# Recognizing a mixed polar and hydrophobic surface on an Enterococcaceae hydrolase

This site on an Enterococcaceae hydrolase posed a problem of mixed chemistry. Leucine, valine and tyrosine side chains lay among charged groups and amides, so a 68-residue minibinder had to cover nonpolar surface without depriving polar atoms of partners. All structures and binding effects here were computed, and experiments would be needed to confirm them.

Target sequence: MMQAIFFDVDDTLYDQLTPFARSFEKHFNFYDIPLEALYTTSRKLSDEVFHLTENGQMNTQDMYVYRIKQALAYFGKQISYEKAAMFQKDYQEFQREIKLIPEVEDVLSFCVEKQITMGIITNGPFAHQERKIKQLKVDQWIPANHIFISSKVGYAKPDVNIFRLAETTLGLTDKHIYYVGDSFQNDIIGAKNADWKAVWYNRRSHKKIPNTVEPDYIADKNTLFEIIHKIELENEER

Starting binder: MPLYEKEFKSKEEFAEFLFEQQQAGGGTEESRELFKALYDQYKAGEISAEEMLDEMFSIMSSSYASNQ

Predicted structure:
């Protein structure tokens, strides 16, 4: 039996493309753009300039406008600041209506049935992440004291200390601790550096960078439950 | 001029901007090495600015700022 399994929130418990797609379809008629490719491009652009928001050279709203404007420009479409801002506003509104991925709900229910300890480790501002966790009704499966939000606890993934804090708080002493996340850098590298088993929930089919740490398991958008079930079966056979 | 108002005049200008951001802290150590290799190939004339830009987007990770 797994001693514990921990989850990321964003693009792990829910699909961030869903609110993005709703806002895109409301504001634009660019039917020739592959929507998931646009989404991932916009996220890559914000990631590349994130350090400017950290050092005060760029505020968050300007980064949000930049990423959708430049993502659309990469696909040959030009939009105004005002259109980009309206898109972002509705994207944030639709994020308030997020729901668990159905397969993830099945995983959470399976873990409850097997009496496996569950937790969450997520990076972000406390109020923002807590709102998403509350909206997803995570408390039906995971106790509040098993939820670790980086801005509240003072450590962020991939820092090993947030994983150690989870171990100490829950009294975990076993090598059968698993982490499920979509971010190779934050989730997979972070978990492996903490000597946890890592399940890369690679819903977006991101390319693995050569010479990086290896996940113990890789799931696509359709195979997470199958993999979690296999892991538990393997742990029961020990 | 704020970045959200900037219109890059060419794929070369855009690719050079992304390279600069990545070197200044926009990526991982692994992605920085890959970007540098692409940039060296571009400077050597082995690939075009368009090819460099497309490969940069292929390499970039969208996964470490999801909470933004």
């Amino acid at each position: 039996m797994m001693q514990a399994i921990f989850f990321d929130v964003d693009d792990t418990l829910y699909d961030q493309l869903t609110p993005f797609a709703r806002s895109f379809e409301k504001h634009f008629n660019f039917y020739d753009i592959p929507l998931e490719a646009l989404y991932t491009t916009s996220r890559k652009l914000s990631d590349e300039v994130f350090h400017l928001t950290e050092n005060g050279q760029m505020n968050t709203q300007d980064m949000y406008v930049y990423r959708i404007k430049q993502a659309l420009a990469y696909f040959g479409k030009q939009i105004s600041y005002e259109k980009a801002a309206m898109f972002q506003k509705d994207y944030q509104e639709f994020q308030r209506e997020i729901k668990l991925i159905p397969e993830v709900e099945d995983v959470l229910s399976f873990c409850v049935e097997k009496q496996i300890t569950m937790g969450i480790i997520t990076n972000g501002p406390f109020a923002h992440q807590e709102r998403k966790i509350k909206q997803l009704k995570v408390d039906q499966w995971i106790p509040a004291n098993h939820i670790f939000i980086s801005s509240k606890v003072g450590y962020a993934k991939p820092d090993v200390n947030i994983f150690r804090l989870a171990e100490t708080t829950l009294g975990l002493t076993d090598k059968h601790i698993y982490y499920v996340g979509d971010s190779f850098q934050n989730d997979i590298i972070g978990a492996k550096n903490a000597d946890w088993k890592a399940v890369w929930y690679n819903r977006r089919s991101h390319k693995k960078i050569p010479n990086t740490v290896e996940p113990d398991y890789i799931a696509d958008k359709n195979t997470l439950f199958e993999i979690i079930h296999k892991i538990e079966l393997e742990n029961e056979e020990r | 001029m704020p970045l959200y108002e900037k219109e890059f005049k060419s794929k070369e200008e855009f690719a050079e901007f992304l390279f600069e951001q990545q070197q200044a802290g926009g990526g991982t150590e692994e992605s920085r090495e890959l970007f540098k290799a692409l940039y060296d190939q571009y400077k050597a004339g082995e690939i075009s600015a368009e090819e460099m830009l497309d490969e940069m987007f292929s390499i970039m990770s969208s996964s470490y700022a999801s909470n933004q």

Each variant was made from, and compared with, the best design so far, called the baseline. Substitutions always refer to the binder.

## The patch around the target's Tyr66 and Gln70

The first variant combined Leu3 to Val with Glu30 to Ala. Leu3 had packed against the target's Met58 and Tyr66, while Glu30 grazed its Gln185. Predicted binding was essentially unchanged, and the baseline stayed. Valine reached the same partners, suggesting that a shorter aliphatic group sufficed, and alanine gave up little.

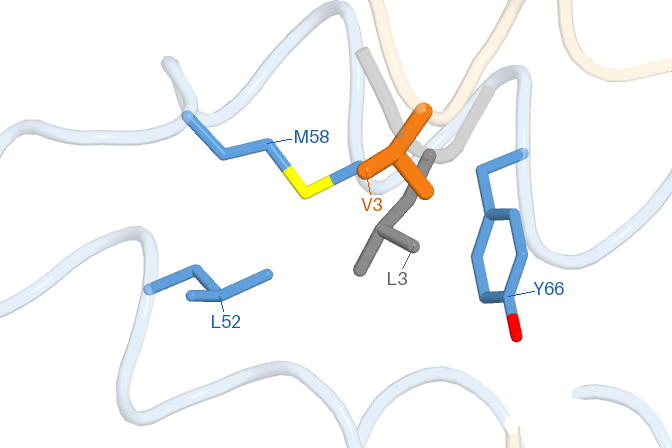
Leu3 to Val beside the target's Leu52, Met58 and Tyr66, with the old side chain gray, the new one orange and target residues blue. Here and below, any dashes link polar atoms that lie close in one sampled model; the text follows the consensus of the predictions, so the two can differ.

Next came Leu3 to Met, Phe17 to Leu, Leu18 to Met and Thr28 to Val. Besides Leu3's contacts, these involved Phe17's packing on the target's Val49 and Tyr66, Leu18's marginal contacts nearby, and Thr28's packing on its Gln185. The variant was a poorer predicted binder, with no reliable pose. Losing the aromatic ring or the hydroxyl might have mattered, but neither was tested alone.

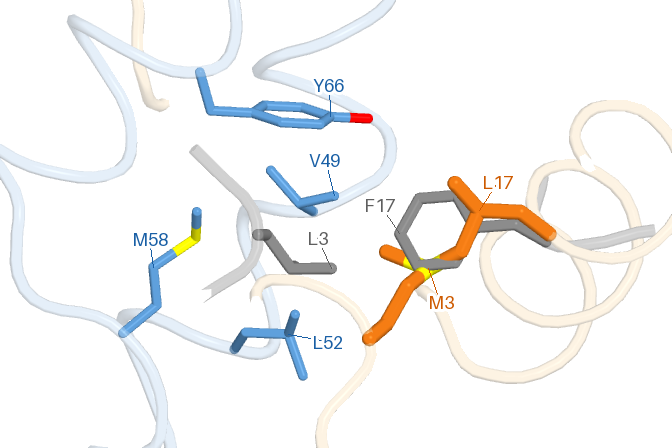
Leu3 to Met and Phe17 to Leu, overlaid on the earlier pose near the target's Val49, Met58 and Tyr66.

Lys6 to Arg and Phe8 to Trp altered two neighbors of the target's Gln70, which Lys6 had hydrogen-bonded through its backbone and Phe8 had packed against. The result was a comparable predicted binder, and neither substitution was kept. Arginine preserved the backbone bond, and tryptophan added a hydrogen bond to Gln70 without evident benefit.

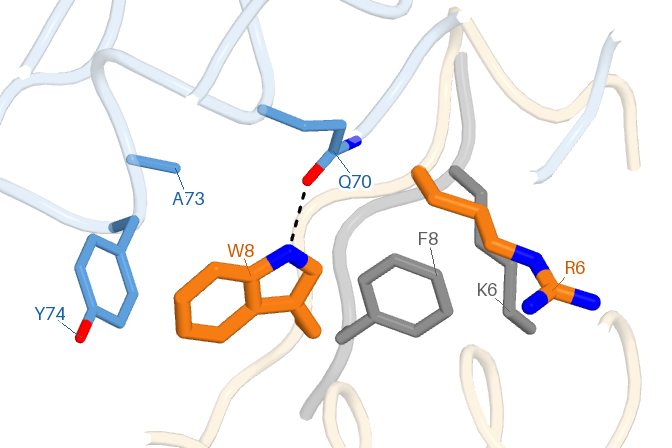
Phe8 to Trp and Lys6 to Arg near the target's Gln70, Ala73 and Tyr74.

## The target's Gln185, Tyr81 and Lys44

Thr28 to Ser was paired with Ser31 to Glu. Thr28 had rested on the target's Gln185, and Ser31 had lacked a steady partner. This gave a better predicted binder, which became the baseline. Ser28 hydrogen-bonded to Gln185, while Glu31 packed against it and the target's Ile209. A better placed hydroxyl or glutamate's longer reach could each have helped.

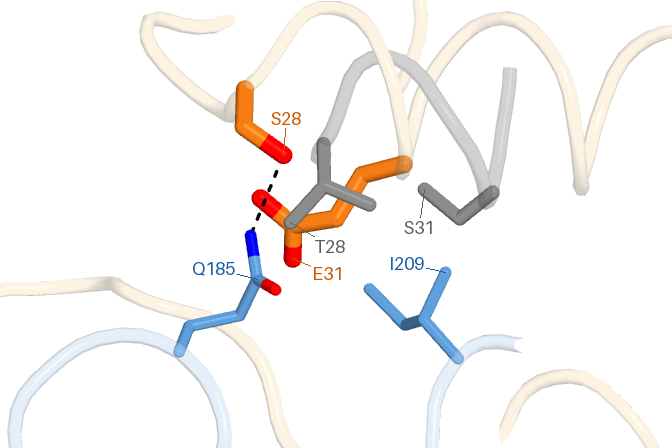
Thr28 to Ser and Ser31 to Glu beside the target's Gln185 and Ile209.

Another variant carried Tyr4 to Pro, Ala24 to Val and Ser63 to Ala. Tyr4 had lain against the target's Asp62, Val65, Tyr66, Lys69 and Tyr81, whereas the other two hardly touched the target. It was a far poorer predicted binder and could not be placed with confidence. Proline was the likeliest cause, since it removed a broad aromatic surface and constrained the backbone.

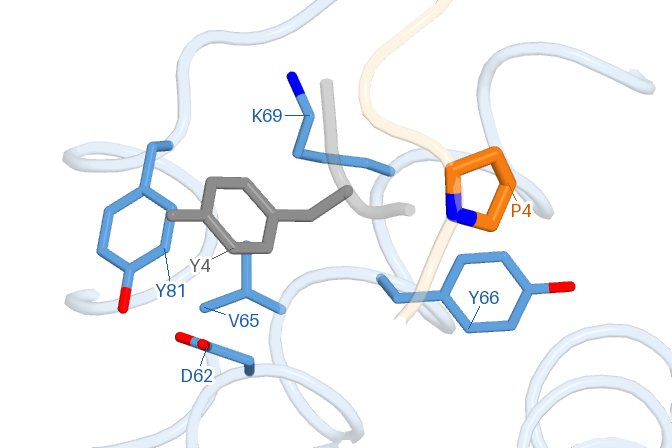
Tyr4 to Pro, overlaid on the earlier pose among the target's Asp62, Val65, Tyr66, Lys69 and Tyr81.

Met56 to Phe changed a residue in the binder's third helix that had only brushed the target's Lys44. A better predicted binder resulted, and Phe56 joined the baseline. The ring packed on the target's Lys44 and Glu48. Both carry methylene groups beneath their charged tips, and a flat, rigid ring probably covered these better than flexible methionine.

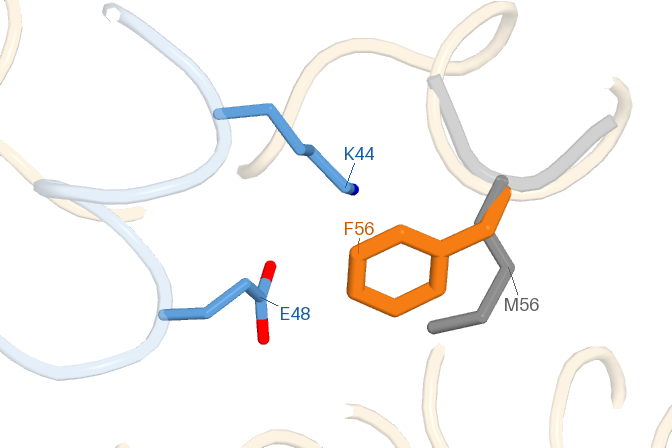
Met56 to Phe against the target's Lys44 and Glu48.

## The binder's first helix and C-terminal tail

Phe14 to Tyr, Leu18 to Lys, Ala24 to Phe and Tyr64 to Trp were made together. Phe14 and Leu18 had packed on the target's Leu45, with Phe14 also on its Tyr74. Ala24 had skimmed the target's His51, and Tyr64 had rested on its Asn123. The combination was a much poorer predicted binder, lacking a dependable pose. A charge beside Leu45 or crowding by larger rings might have been responsible.

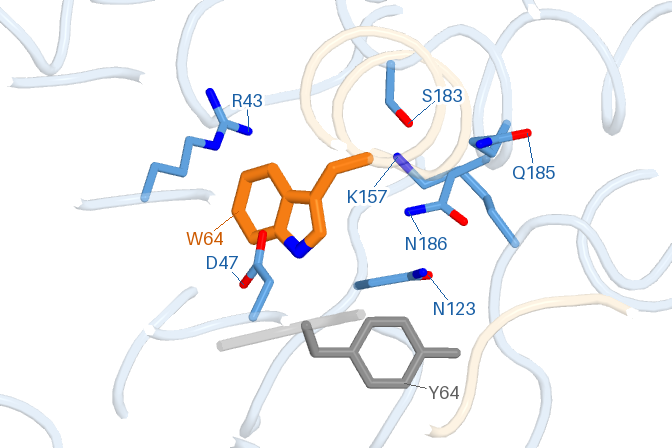
Tyr64 to Trp, overlaid on the earlier pose near the target's Arg43, Asp47, Asn123 and Asn186.

Ser58 to Asp accompanied Ser62 to Tyr. Ser58 had made backbone hydrogen bonds to the target's His206 and Lys207, while Ser62 had touched its Gln185 and bonded to Asn186. The pair made a poorer predicted binder. Asp58 gained a salt bridge to Lys207 but lost the backbone bonds, and Tyr62 packed on the target's Arg43, Asp182 and Ser183 as the binder's Met60 left the latter two. The new contacts apparently did not repay the tail's rearrangement.

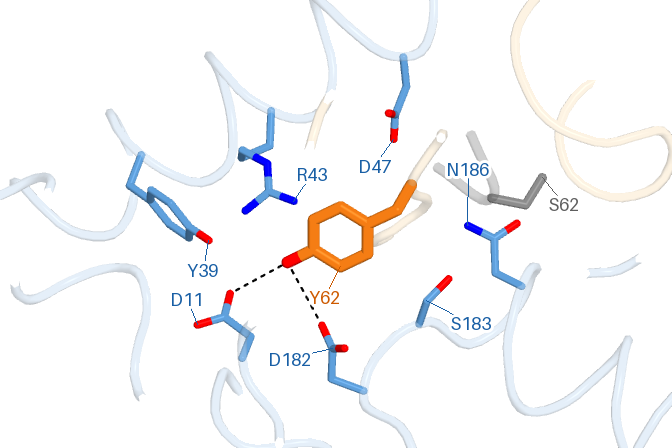
Ser62 to Tyr near the target's Arg43, Asp182, Ser183 and Asn186, with the old binder overlaid on the new pose.

Gln22 to Tyr replaced an amide that had packed on the target's Glu48. This variant proved a far poorer predicted binder. Tyrosine kept that packing and hydrogen-bonded to the backbone of the target's Lys44, while the binder's Phe14 and Leu18 left the target's Leu45. The helix may have shifted in this setting, although the contacts did not clearly explain so large a loss.

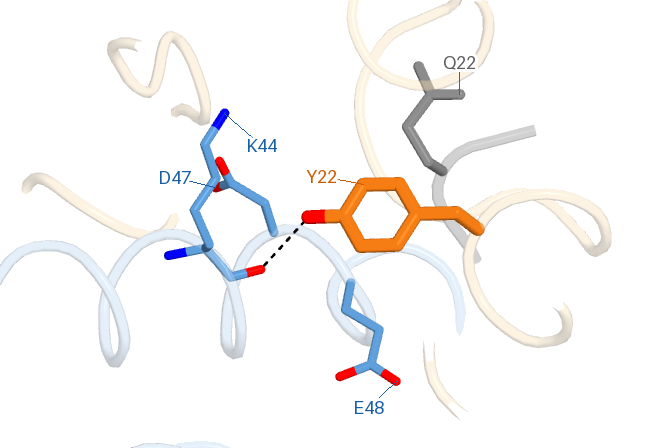
Gln22 to Tyr beside the target's Lys44, Asp47 and Glu48.

Lys6 to Phe was combined with Tyr64 to Asn, at positions that had contacted the target's Gln70 and Asn123, respectively. The outcome was a poorer predicted binder. Phe6 retained the backbone bond, but Asn64 only grazed the target's Asp47 and Asn186. Lost ring packing was a plausible cause, though the phenylalanine could also have contributed.

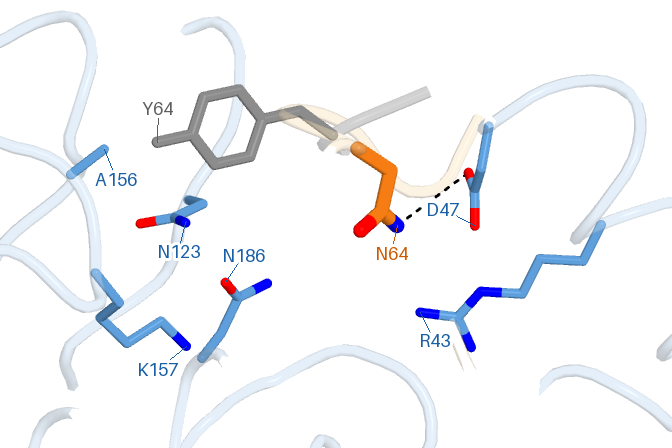
Tyr64 to Asn near the target's Arg43, Asp47, Asn123 and Asn186.

## The target's Lys44 and Lys207

Ile59 to Thr altered a residue that had packed on the target's Lys207 and bonded through its backbone to Lys44. The variant was neither a better nor a poorer predicted binder, so the baseline stood. Threonine's hydroxyl bonded to Lys44, perhaps just offsetting the contacts surrendered.

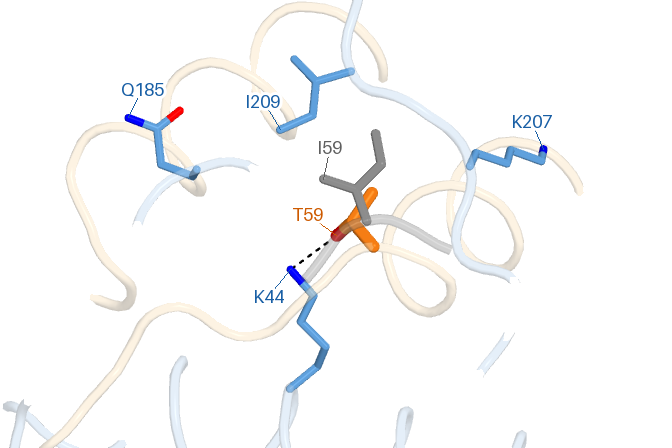
Ile59 to Thr among the target's Lys44, Gln185, Lys207 and Ile209.

Glu7 to His came with Glu55 to Val. Glu7 had scarcely reached the target's Gln78, whereas Glu55 had formed a salt bridge with its Lys207. A markedly poorer predicted binder emerged. His7 remained peripheral, Val55 had no steady partner, and the binder's Ser58 stopped packing on Lys207. The broken ion pair was the likelier cause, although it was not isolated.

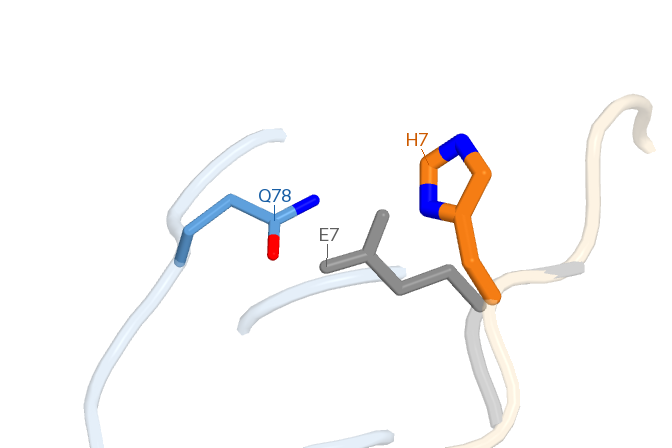
Glu7 to His beside the target's Gln78.

## The binder's terminal loops and their partners

Leu3 to Val was then tested alone, again where leucine met the target's Met58 and Tyr66. It yielded an equivalent predicted binder and was not adopted. Valine held both contacts, supporting the inference that this patch tolerated a smaller branched side chain.

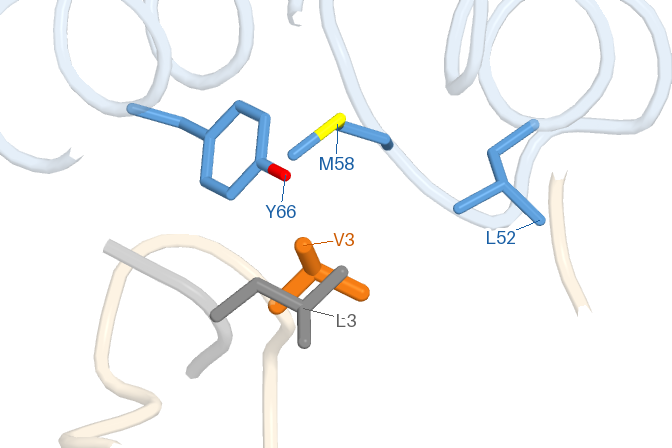
Leu3 to Val near the target's Leu52, Met58 and Tyr66.

Glu5 to Asp was joined with Gln22 to Tyr and Ile59 to Thr. Glu5 had lacked a steady contact, Gln22 had lain on the target's Glu48, and Ile59 had touched its Lys44 and Lys207. Together they made a better predicted binder, and all three entered the baseline. Tyr22 packed on Glu48, and Thr59 bonded to Lys44 through both backbone and side chain. Asp5 barely met the target, but the adjacent Tyr4 gained backbone bonds to the target's Lys69 and Gln70. Since Tyr22 alone had been harmful and Thr59 neutral, the gain presumably came from Asp5 or from the combination.

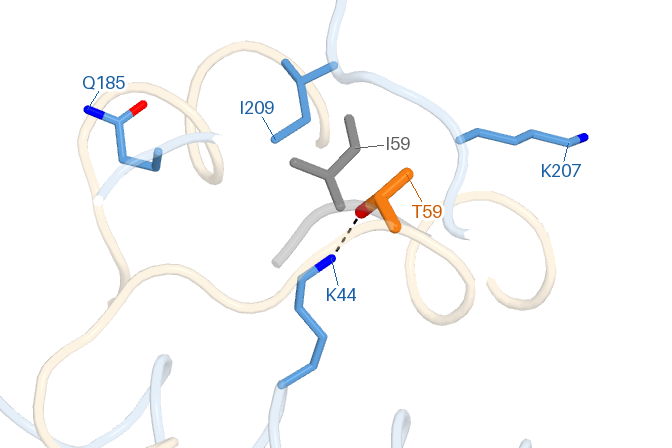
Ile59 to Thr near the target's Lys44, Gln185, Lys207 and Ile209.

Leu3 to Tyr enlarged a residue that now made a backbone bond to the target's Gln70 as well as packing on Met58 and Tyr66. The variant was a far poorer predicted binder. Tyrosine additionally reached the target's Leu52, but the backbone bonds from binder positions 3 and 4 disappeared. The bulky ring probably pushed the loop out of register.

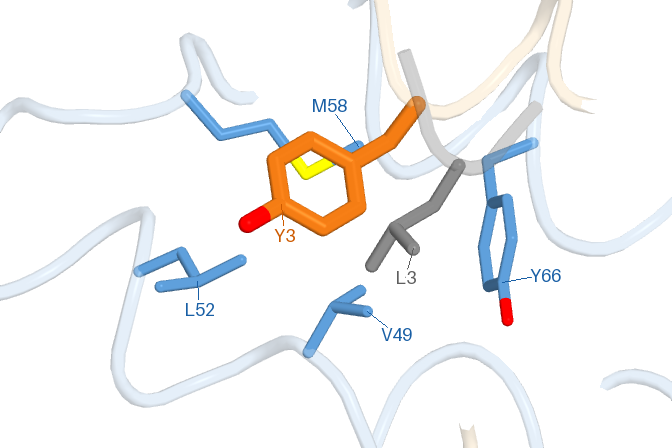
Leu3 to Tyr among the target's Val49, Leu52, Met58 and Tyr66.

Tyr4 to Phe, Glu30 to Leu, Asp40 to Asn and Asn67 to Asp were introduced together. Tyr4 had covered the target's surface around Val65 and Tyr81, Glu30 had touched its Ile209, and Asn67 had met its Asp10 and Lys132. Asp40 had no steady partner. This was a better predicted binder and became the baseline. Phe4 preserved the ring packing, Leu30 lay on the target's Gln185 and Ile209, and Asn40 still made no steady contact. Asp67 formed a salt bridge with the target's Arg43 and a hydrogen bond to its Tyr91, despite the like charge of Asp10 nearby. Charge pairing and nonpolar packing may both have contributed.

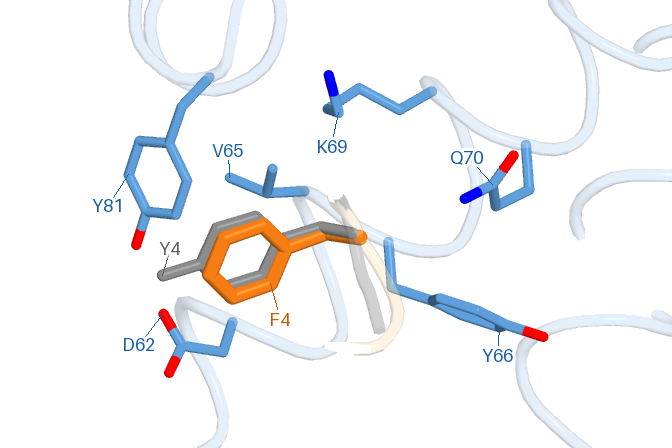
Tyr4 to Phe among the target's Asp62, Val65, Tyr66, Lys69, Gln70 and Tyr81.

## The assembled interface

That last variant was the best overall, a far better predicted binder than the starting design, with a confidently modelled interface.

Final binder: MPLFDKEFKSKEEFAEFLFEQYQAGGGSELERELFKALYNQYKAGEISAEEMLDEFFSTMSSSYASDQ

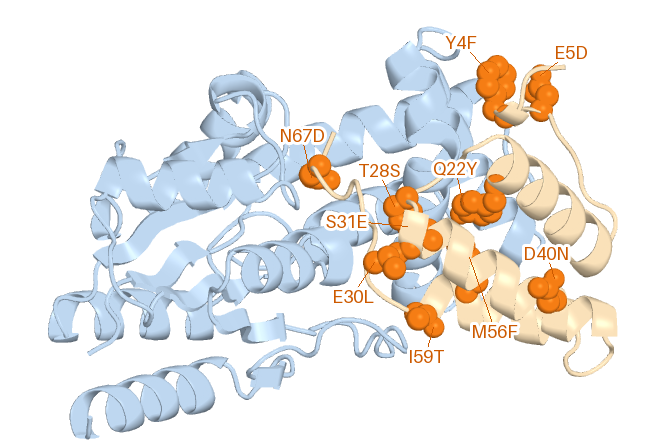
The final complex, with the target pale blue, the binder pale orange and side chains that differ from the start as orange spheres.

The predictions favored a compact aliphatic residue at binder position 3 and an aromatic ring at 4, with the loop's backbone bonded to the target's Lys69 and Gln70. The binder's Phe14, Phe17 and Phe57 covered the target's surface around Tyr66 and Tyr74. Phenylalanine at 56 suited the target's Lys44, and glutamate at 55 complemented its Lys207. Ser28, Leu30, Glu31 and Asp67 in the binder were favored within combinations, as were Asp5, Tyr22 and Thr59. The preferred tail kept serines at 58 and 62 and tyrosine at 64, and laid its backbone hydrogen bonds along the polar surface.

The predictions disfavored tyrosine at 3, and tyrosine at 22 without its accompanying substitutions. Less directly, they argued against proline at 4, lysine at 18, removing the charge at 55, and adding side-chain contacts at the expense of backbone hydrogen bonds.